# Side-chain edits in a minibinder against Vibrio cholerae thiol peroxidase

The target is thiol peroxidase from Vibrio cholerae serotype O1.

Target sequence: MTVTFQNNPVSISGSFPKVGDRLPSFTLCGADLNDLNNEDFKGKKIVMSIFPSIDTPVCSKSVKVLQNALMTRSDTVLLCVSADLPFAMSRFCTEHAVANVTNASFFREPAFTERFGVNLNEGALRGLAARAVIVADEFGVITHSELVNEITNEPDYDRILMSL

Starting binder: GRIGRIASRLPEFVQEDYRDYGDLIFRIQWRFGATADEILDAMEKQHPISPEDRAEIRELINEIFAEIAAEEAQ

A model of the two together, with the target as the first chain:
Amino acid sequence: MTVTFQNNPVSISGSFPKVGDRLPSFTLCGADLNDLNNEDFKGKKIVMSIFPSIDTPVCSKSVKVLQNALMTRSDTVLLCVSADLPFAMSRFCTEHAVANVTNASFFREPAFTERFGVNLNEGALRGLAARAVIVADEFGVITHSELVNEITNEPDYDRILMSL
Amino acid sequence: GRIGRIASRLPEFVQEDYRDYGDLIFRIQWRFGATADEILDAMEKQHPISPEDRAEIRELINEIFAEIAAEEAQ
């Protein structure tokens, strides 16, 4: 399976989950360096925003759009997932006034990208995650599943938000 | 868009953060049934807001909601 980076093909591996599937199991590193897993979000809707790095312009824009769209929803968690170290993700949030997200890193759980079907297999970005958004309801059932074909493109915010 | 028409008197973050997707964000907030004060409370977690700016942003939000409501009624 392929996506593109700046219109150049990049091989992607793993099986990207579909609407109607259960959200796959995950263990990620939170901002306090403790593990986060599915049980930490039990009973909440999850908007899982997956991206190559928080330090890219598309990511910074998409995180801010999603946090602002969700800022009054106490039943929903915006989970931001990348290879970045938690320190870098926290610094980004401070610098860009991002307050209502949960940062989660797979830097010490590299199997995450294969499990979620977002693993970039080749080239300069290999080992980073493709750009994707997965929304799960309070029972862990996926209601939106979007693998963004061109990594530098924004996700479909309207469809993400309508799935809630 | 409509936010840009008032931005000269408001904090840069209102204009910058809402420039491209402000209409979508406020439509979603309106659909969620959020009040202007709930939105302002959430914004204050991101940016310090003076009482004067808070009042101006509240008026902006209520104007946007009135426009959205009129559009949805058509």

All structures and binding effects here are predictions from computed models, not measurements.

## 1. Gln29→Asn and Ile39→Val

Problem: What happens when Gln29→Asn in helix 2 and Ile39→Val in helix 3 shorten two binder side chains?

Solution: Predicted binding is essentially unchanged, and the starting design remains the current lead. Asn29 keeps hydrogen bonds to the target's Thr72 and Asn68 backbone, though not to Ala69, while Val39 still meets target Met71. The shorter residues apparently preserve enough contact.

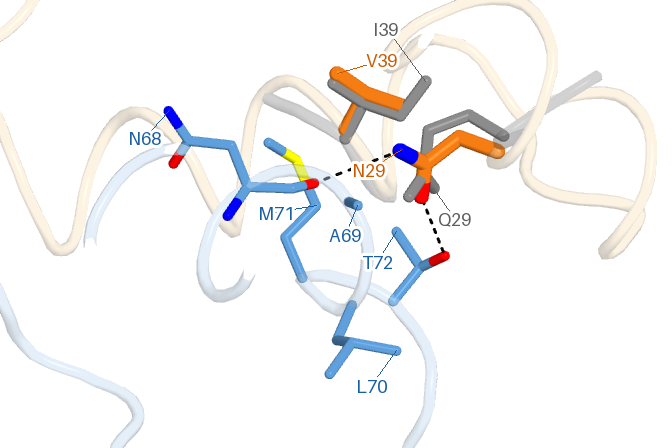
Gln29→Asn and Ile39→Val, with old side chains gray, new ones orange, and target residues, including Asn68, Met71 and Thr72, blue. Here and below, any dashes link polar atoms that lie close in one sampled model; some don't hold up in repeat predictions, and the text doesn't count them.

## 2. Tyr18→Phe and Gln46→Asn

Problem: How does the binder fare with Tyr18→Phe in helix 2 and Gln46→Asn in helix 3?

Solution: Predicted binding is greatly reduced, so neither edit is kept. Phe18 stays against target Asn68 and adds Met71. Asn46 trades a hydrogen bond to target Asn68 for one to the Ala99 backbone, and binder Asp20 loses its salt bridge to target Lys61. Either edit could be responsible.

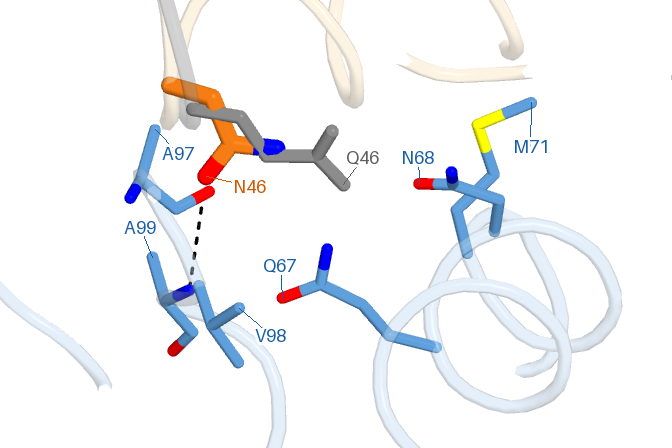
Gln46→Asn beside target Gln67, Asn68, Ala97 and Ala99.

## 3. Ile25→Ser and Lys45→Val

Problem: What follows from Ile25→Ser in helix 2 with Lys45→Val in helix 3?

Solution: The pair is expected to reduce affinity sharply and is dropped. Ile25 rests against target Asn68 and Ala69, whereas Lys45 only grazes Ala99 and Asn100. The candidate cannot be placed reliably, so lost hydrophobic packing at position 25 is only a possible explanation.

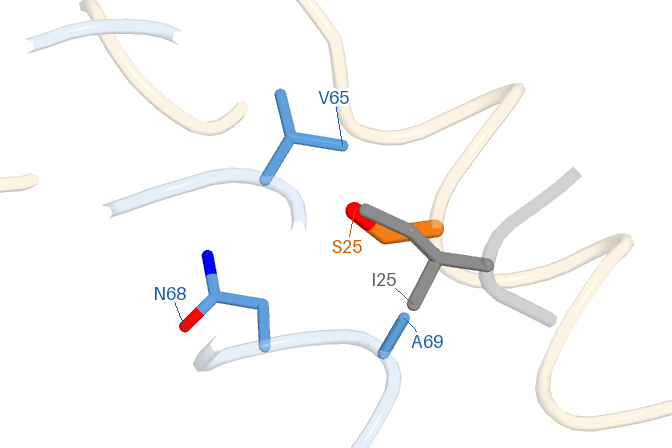
Ile25→Ser near target Val65, Asn68 and Ala69.

## 4. Leu24→Tyr and Ala42→Leu

Problem: What do the larger side chains of Leu24→Tyr in helix 2 and Ala42→Leu in helix 3 do?

Solution: Predicted binding falls steeply, and the current lead stands. Leu24 lies against target Tyr157, Asp158 and Leu161, and Ala42 against target Met71. Extra bulk may crowd either site, but there is no dependable model of the new complex to check.

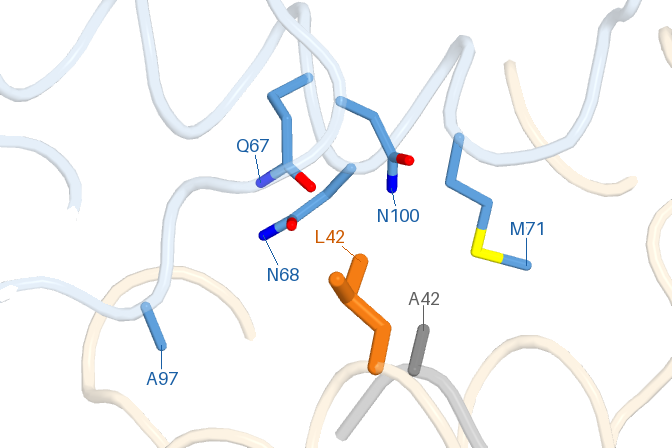
Ala42→Leu near target Asn68 and Met71, with the old binder overlaid on the new pose.

## 5. Lys45→Gln

Problem: Does removing a charge from helix 3 with Lys45→Gln matter?

Solution: Predicted binding is reduced, and the candidate is set aside. Gln45 turns a glancing contact with target Asn100 into a hydrogen bond, but binder Leu24 loses contact with target Asp158 and Leu161. That loss may outweigh the gain.

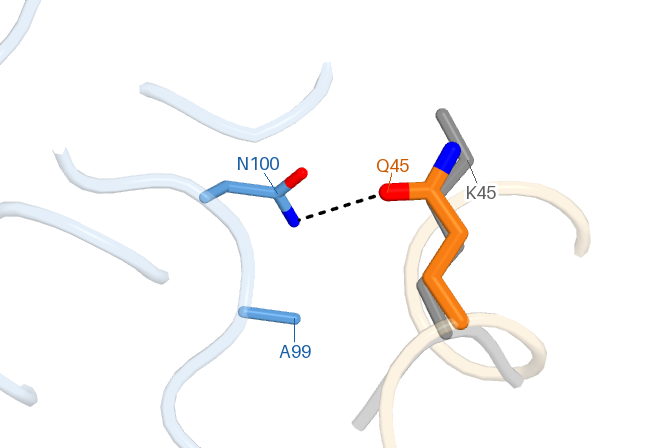
Lys45→Gln beside target Ala99 and Asn100.

## 6. Gln29→Val

Problem: What if Gln29→Val makes this binder position nonpolar?

Solution: The edit is expected to reduce affinity and is not kept. Valine touches target Ala69 but cannot replace glutamine's hydrogen bonds to Thr72 and the backbone of Asn68 and Ala69. Together with candidate 1, this suggests that an amide suits the site.

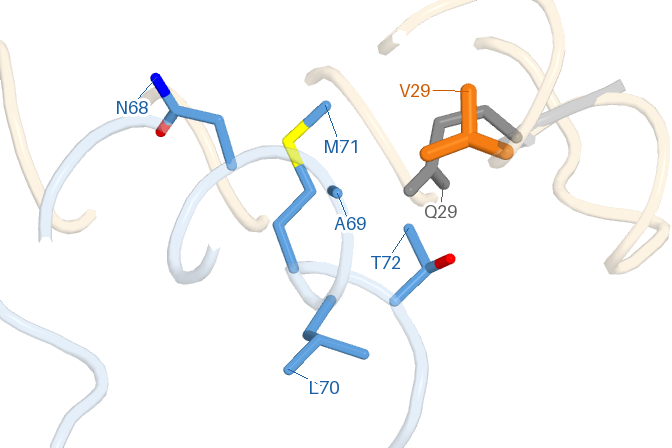
Gln29→Val facing target Asn68, Ala69 and Thr72.

## 7. Phe13→Val

Problem: What is the effect of Phe13→Val in binder helix 2?

Solution: Predicted binding is improved, and this candidate becomes the current lead. Phe13 has no consistent partner, whereas Val13 settles against target His96. The smaller side chain may let the helix sit differently, a net benefit even though binder Asp20 loses its salt bridge to target Lys61.

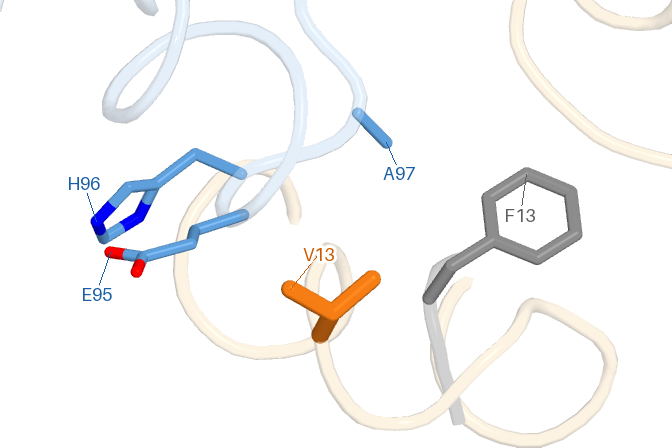
Phe13→Val near target Glu95, His96 and Ala97, with the old binder overlaid on the new pose.

## 8. Gln46→Leu

Problem: How does the current lead respond to Gln46→Leu in helix 3?

Solution: Predicted binding is slightly reduced, so glutamine stays. Gln46 brushes several target residues, including Gln67 and Asn68. Leucine packs against target Ala99, while binder Val13 leaves target His96. This partly polar patch may prefer a side chain that can form hydrogen bonds.

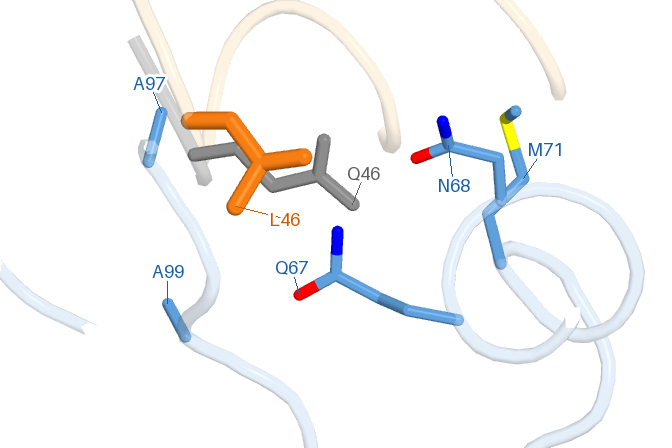
Gln46→Leu among target Gln67, Asn68, Ala97 and Ala99.

## 9. Ile28→Ala and Lys45→Gln

Problem: What comes of pairing Ile28→Ala in helix 2 with Lys45→Gln?

Solution: The pair is expected to enhance affinity slightly, and both edits join the current lead. Ala28 only skims target Ala69 and Leu161, where isoleucine packs, and position 45 still just grazes target Ala99. Binder Tyr21 and Leu24 gain contacts with target Tyr157 and Leu161, respectively. Less bulk may let helix 2 settle, but neither edit is tested alone in this background.

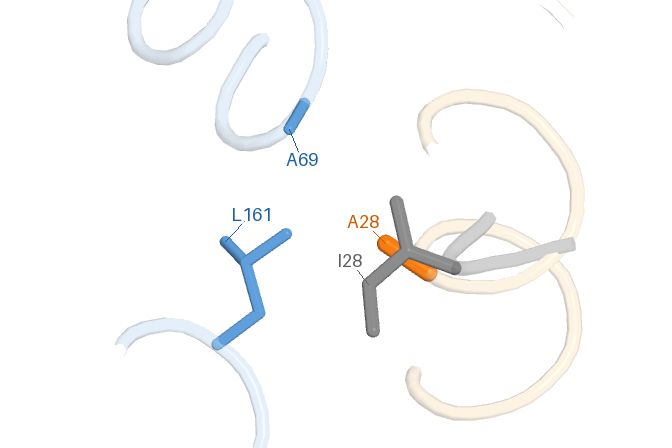
Ile28→Ala beside target Ala69 and Leu161.

## 10. Arg31→Trp and Met43→Asn

Problem: How do Arg31→Trp in helix 2 and Met43→Asn in helix 3 affect the binder?

Solution: Predicted binding is greatly reduced, and both are discarded. Arg31 contacts target Met162 and Met43 contacts target Met71, but the edited binder has no trustworthy placement. A bulky ring or the loss of a hydrophobic partner for Met71 could be the cause.

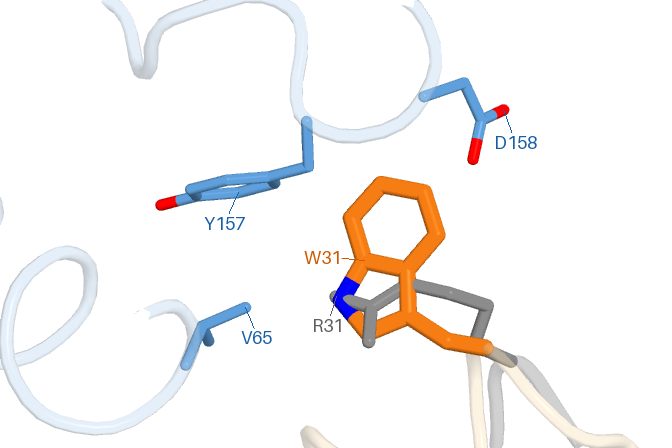
Arg31→Trp with target Val65, Tyr157 and Asp158, the old binder overlaid on the new pose.

## 11. Val14→Ser and Ile39→Ala

Problem: What changes with Val14→Ser in helix 2 and Ile39→Ala in helix 3?

Solution: Expected affinity stays about level, and the current lead is retained. Before and after, binder position 14 only brushes target Ala97, and position 39 target Met71 and Thr72. Such marginal contacts probably explain the tolerance, although binder Gln29 also loses its hydrogen bonds without a net cost.

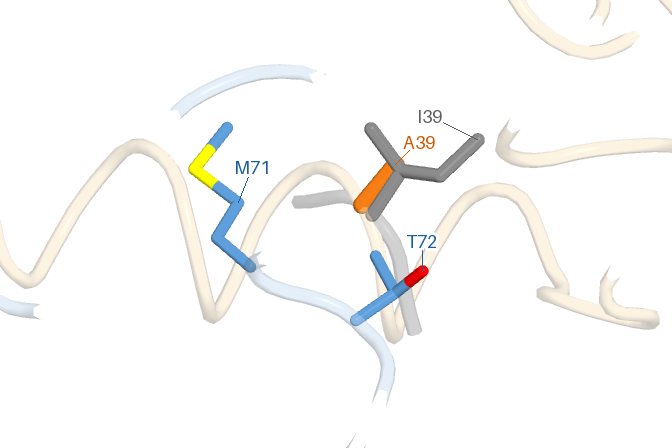
Ile39→Ala near target Met71 and Thr72.

## 12. Val14→Asn

Problem: What does an amide do at binder position 14, through Val14→Asn?

Solution: Predicted binding is effectively unchanged, so valine remains. Valine lightly touches target His96 and Ala97, and asparagine only Ala97. This position again appears to contribute little.

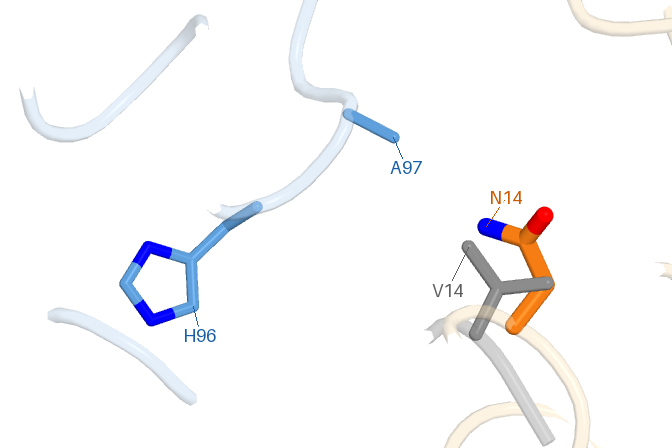
Val14→Asn beside target His96 and Ala97.

## 13. Asp17→Glu and Tyr21→Arg

Problem: What results from Asp17→Glu and Tyr21→Arg, both in helix 2?

Solution: These edits are expected to reduce affinity and are left behind. Glu17 preserves the salt bridge to target Lys64. Arg21 pairs with target Glu154 but gives up tyrosine's packing against Lys61, Val65 and Tyr157. It also puts positive charge near Lys61, a plausible penalty.

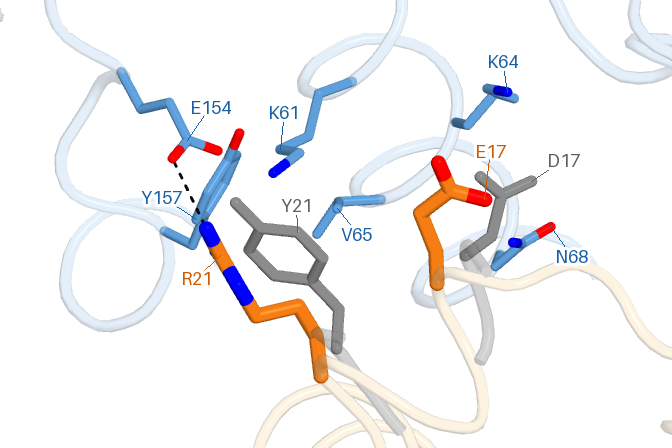
Asp17→Glu and Tyr21→Arg among target Lys61, Lys64, Val65 and Glu154.

## 14. Gln29→Asn and Phe32→Ala

Problem: How does helix 2 fare with Gln29→Asn and Phe32→Ala?

Solution: Predicted binding is slightly improved, and both edits enter the current lead. Asn29 keeps the hydrogen bond to target Thr72 and bonds to the backbone of Asn68 instead of Ala69. Ala32 retains contact with target Arg73 but releases Leu161, which binder Ala28 now packs against. The fit may be closer, though neither edit can be credited alone.

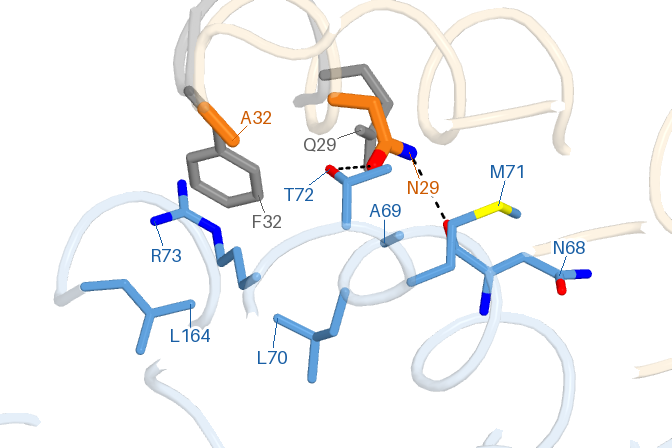
Gln29→Asn and Phe32→Ala along target Asn68, Thr72 and Arg73.

## 15. Tyr21→Glu and Ile25→Val

Problem: What happens with Tyr21→Glu and Ile25→Val in helix 2?

Solution: Predicted binding is about the same, and neither is adopted. Val25 keeps isoleucine's contact with target Asn68. Glu21 loses target Tyr157 but still lies against Lys61 and Val65, and its new salt bridge to Lys61 may offset repulsion from Glu154.

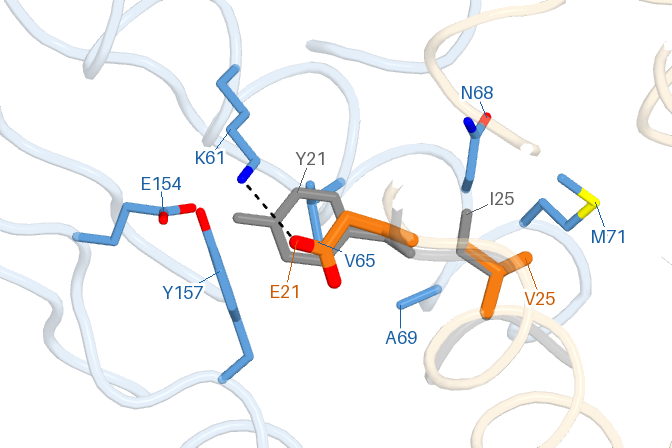
Tyr21→Glu and Ile25→Val with target Lys61, Val65, Asn68 and Glu154.

## 16. Asn29→Gln

Problem: Does restoring the longer amide with Asn29→Gln make a difference?

Solution: Expected affinity hardly moves, so asparagine stays. Glutamine keeps both hydrogen bonds and adds one to the target's Ala69 backbone, while binder Tyr21 loses target Tyr157. The two amides seem interchangeable here.

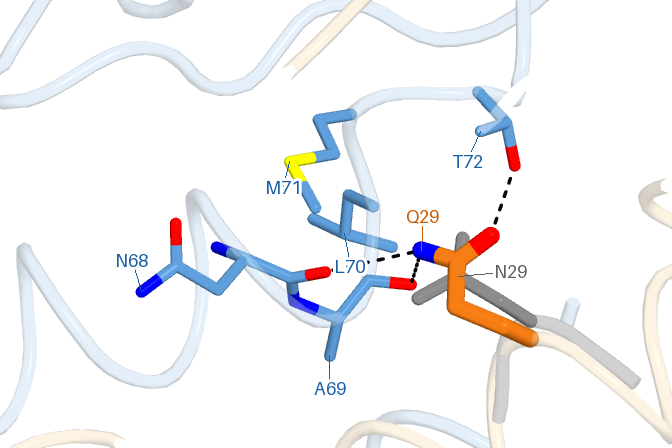
Asn29→Gln beside target Asn68, Ala69 and Thr72.

## What the predictions favor

Candidate 14 is the best overall, with predicted binding greatly improved over the start. It carries Phe13→Val, Ile28→Ala, Gln29→Asn, Phe32→Ala and Lys45→Gln.

Final binder: GRIGRIASRLPEVVQEDYRDYGDLIFRANWRAGATADEILDAMEQQHPISPEDRAEIRELINEIFAEIAAEEAQ

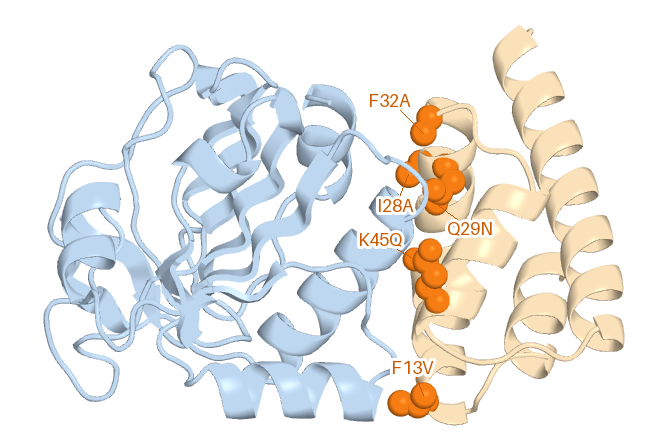
The final complex, with the target pale blue, the binder pale orange and side chains that differ from the start as orange spheres.

Binder helix 2 carries most of the modelled interface. The predictions favor valine at 13 against target His96, an acid at 17 by target Lys64, and an amide at 29 for target Thr72 and the nearby backbone. Position 21 accepts tyrosine or glutamate beside target Lys61. Aliphatic residues suit 24 and 25, against target Leu161 and Asn68, and alanines suit 28 and 32, although this evidence comes from paired edits. On helix 3, Ala42 meets target Met71, while Gln46 hydrogen-bonds to target Asn68 and Asn100.

The predictions disfavor valine at 29 and, mildly, leucine at 46. Gln45 bonds to target Asn100 but is unfavorable alone in the starting design. Paired edits also suggest avoiding arginine at 21, added bulk at 24, 31 or 42, and short polar residues at 25, 43 or 46.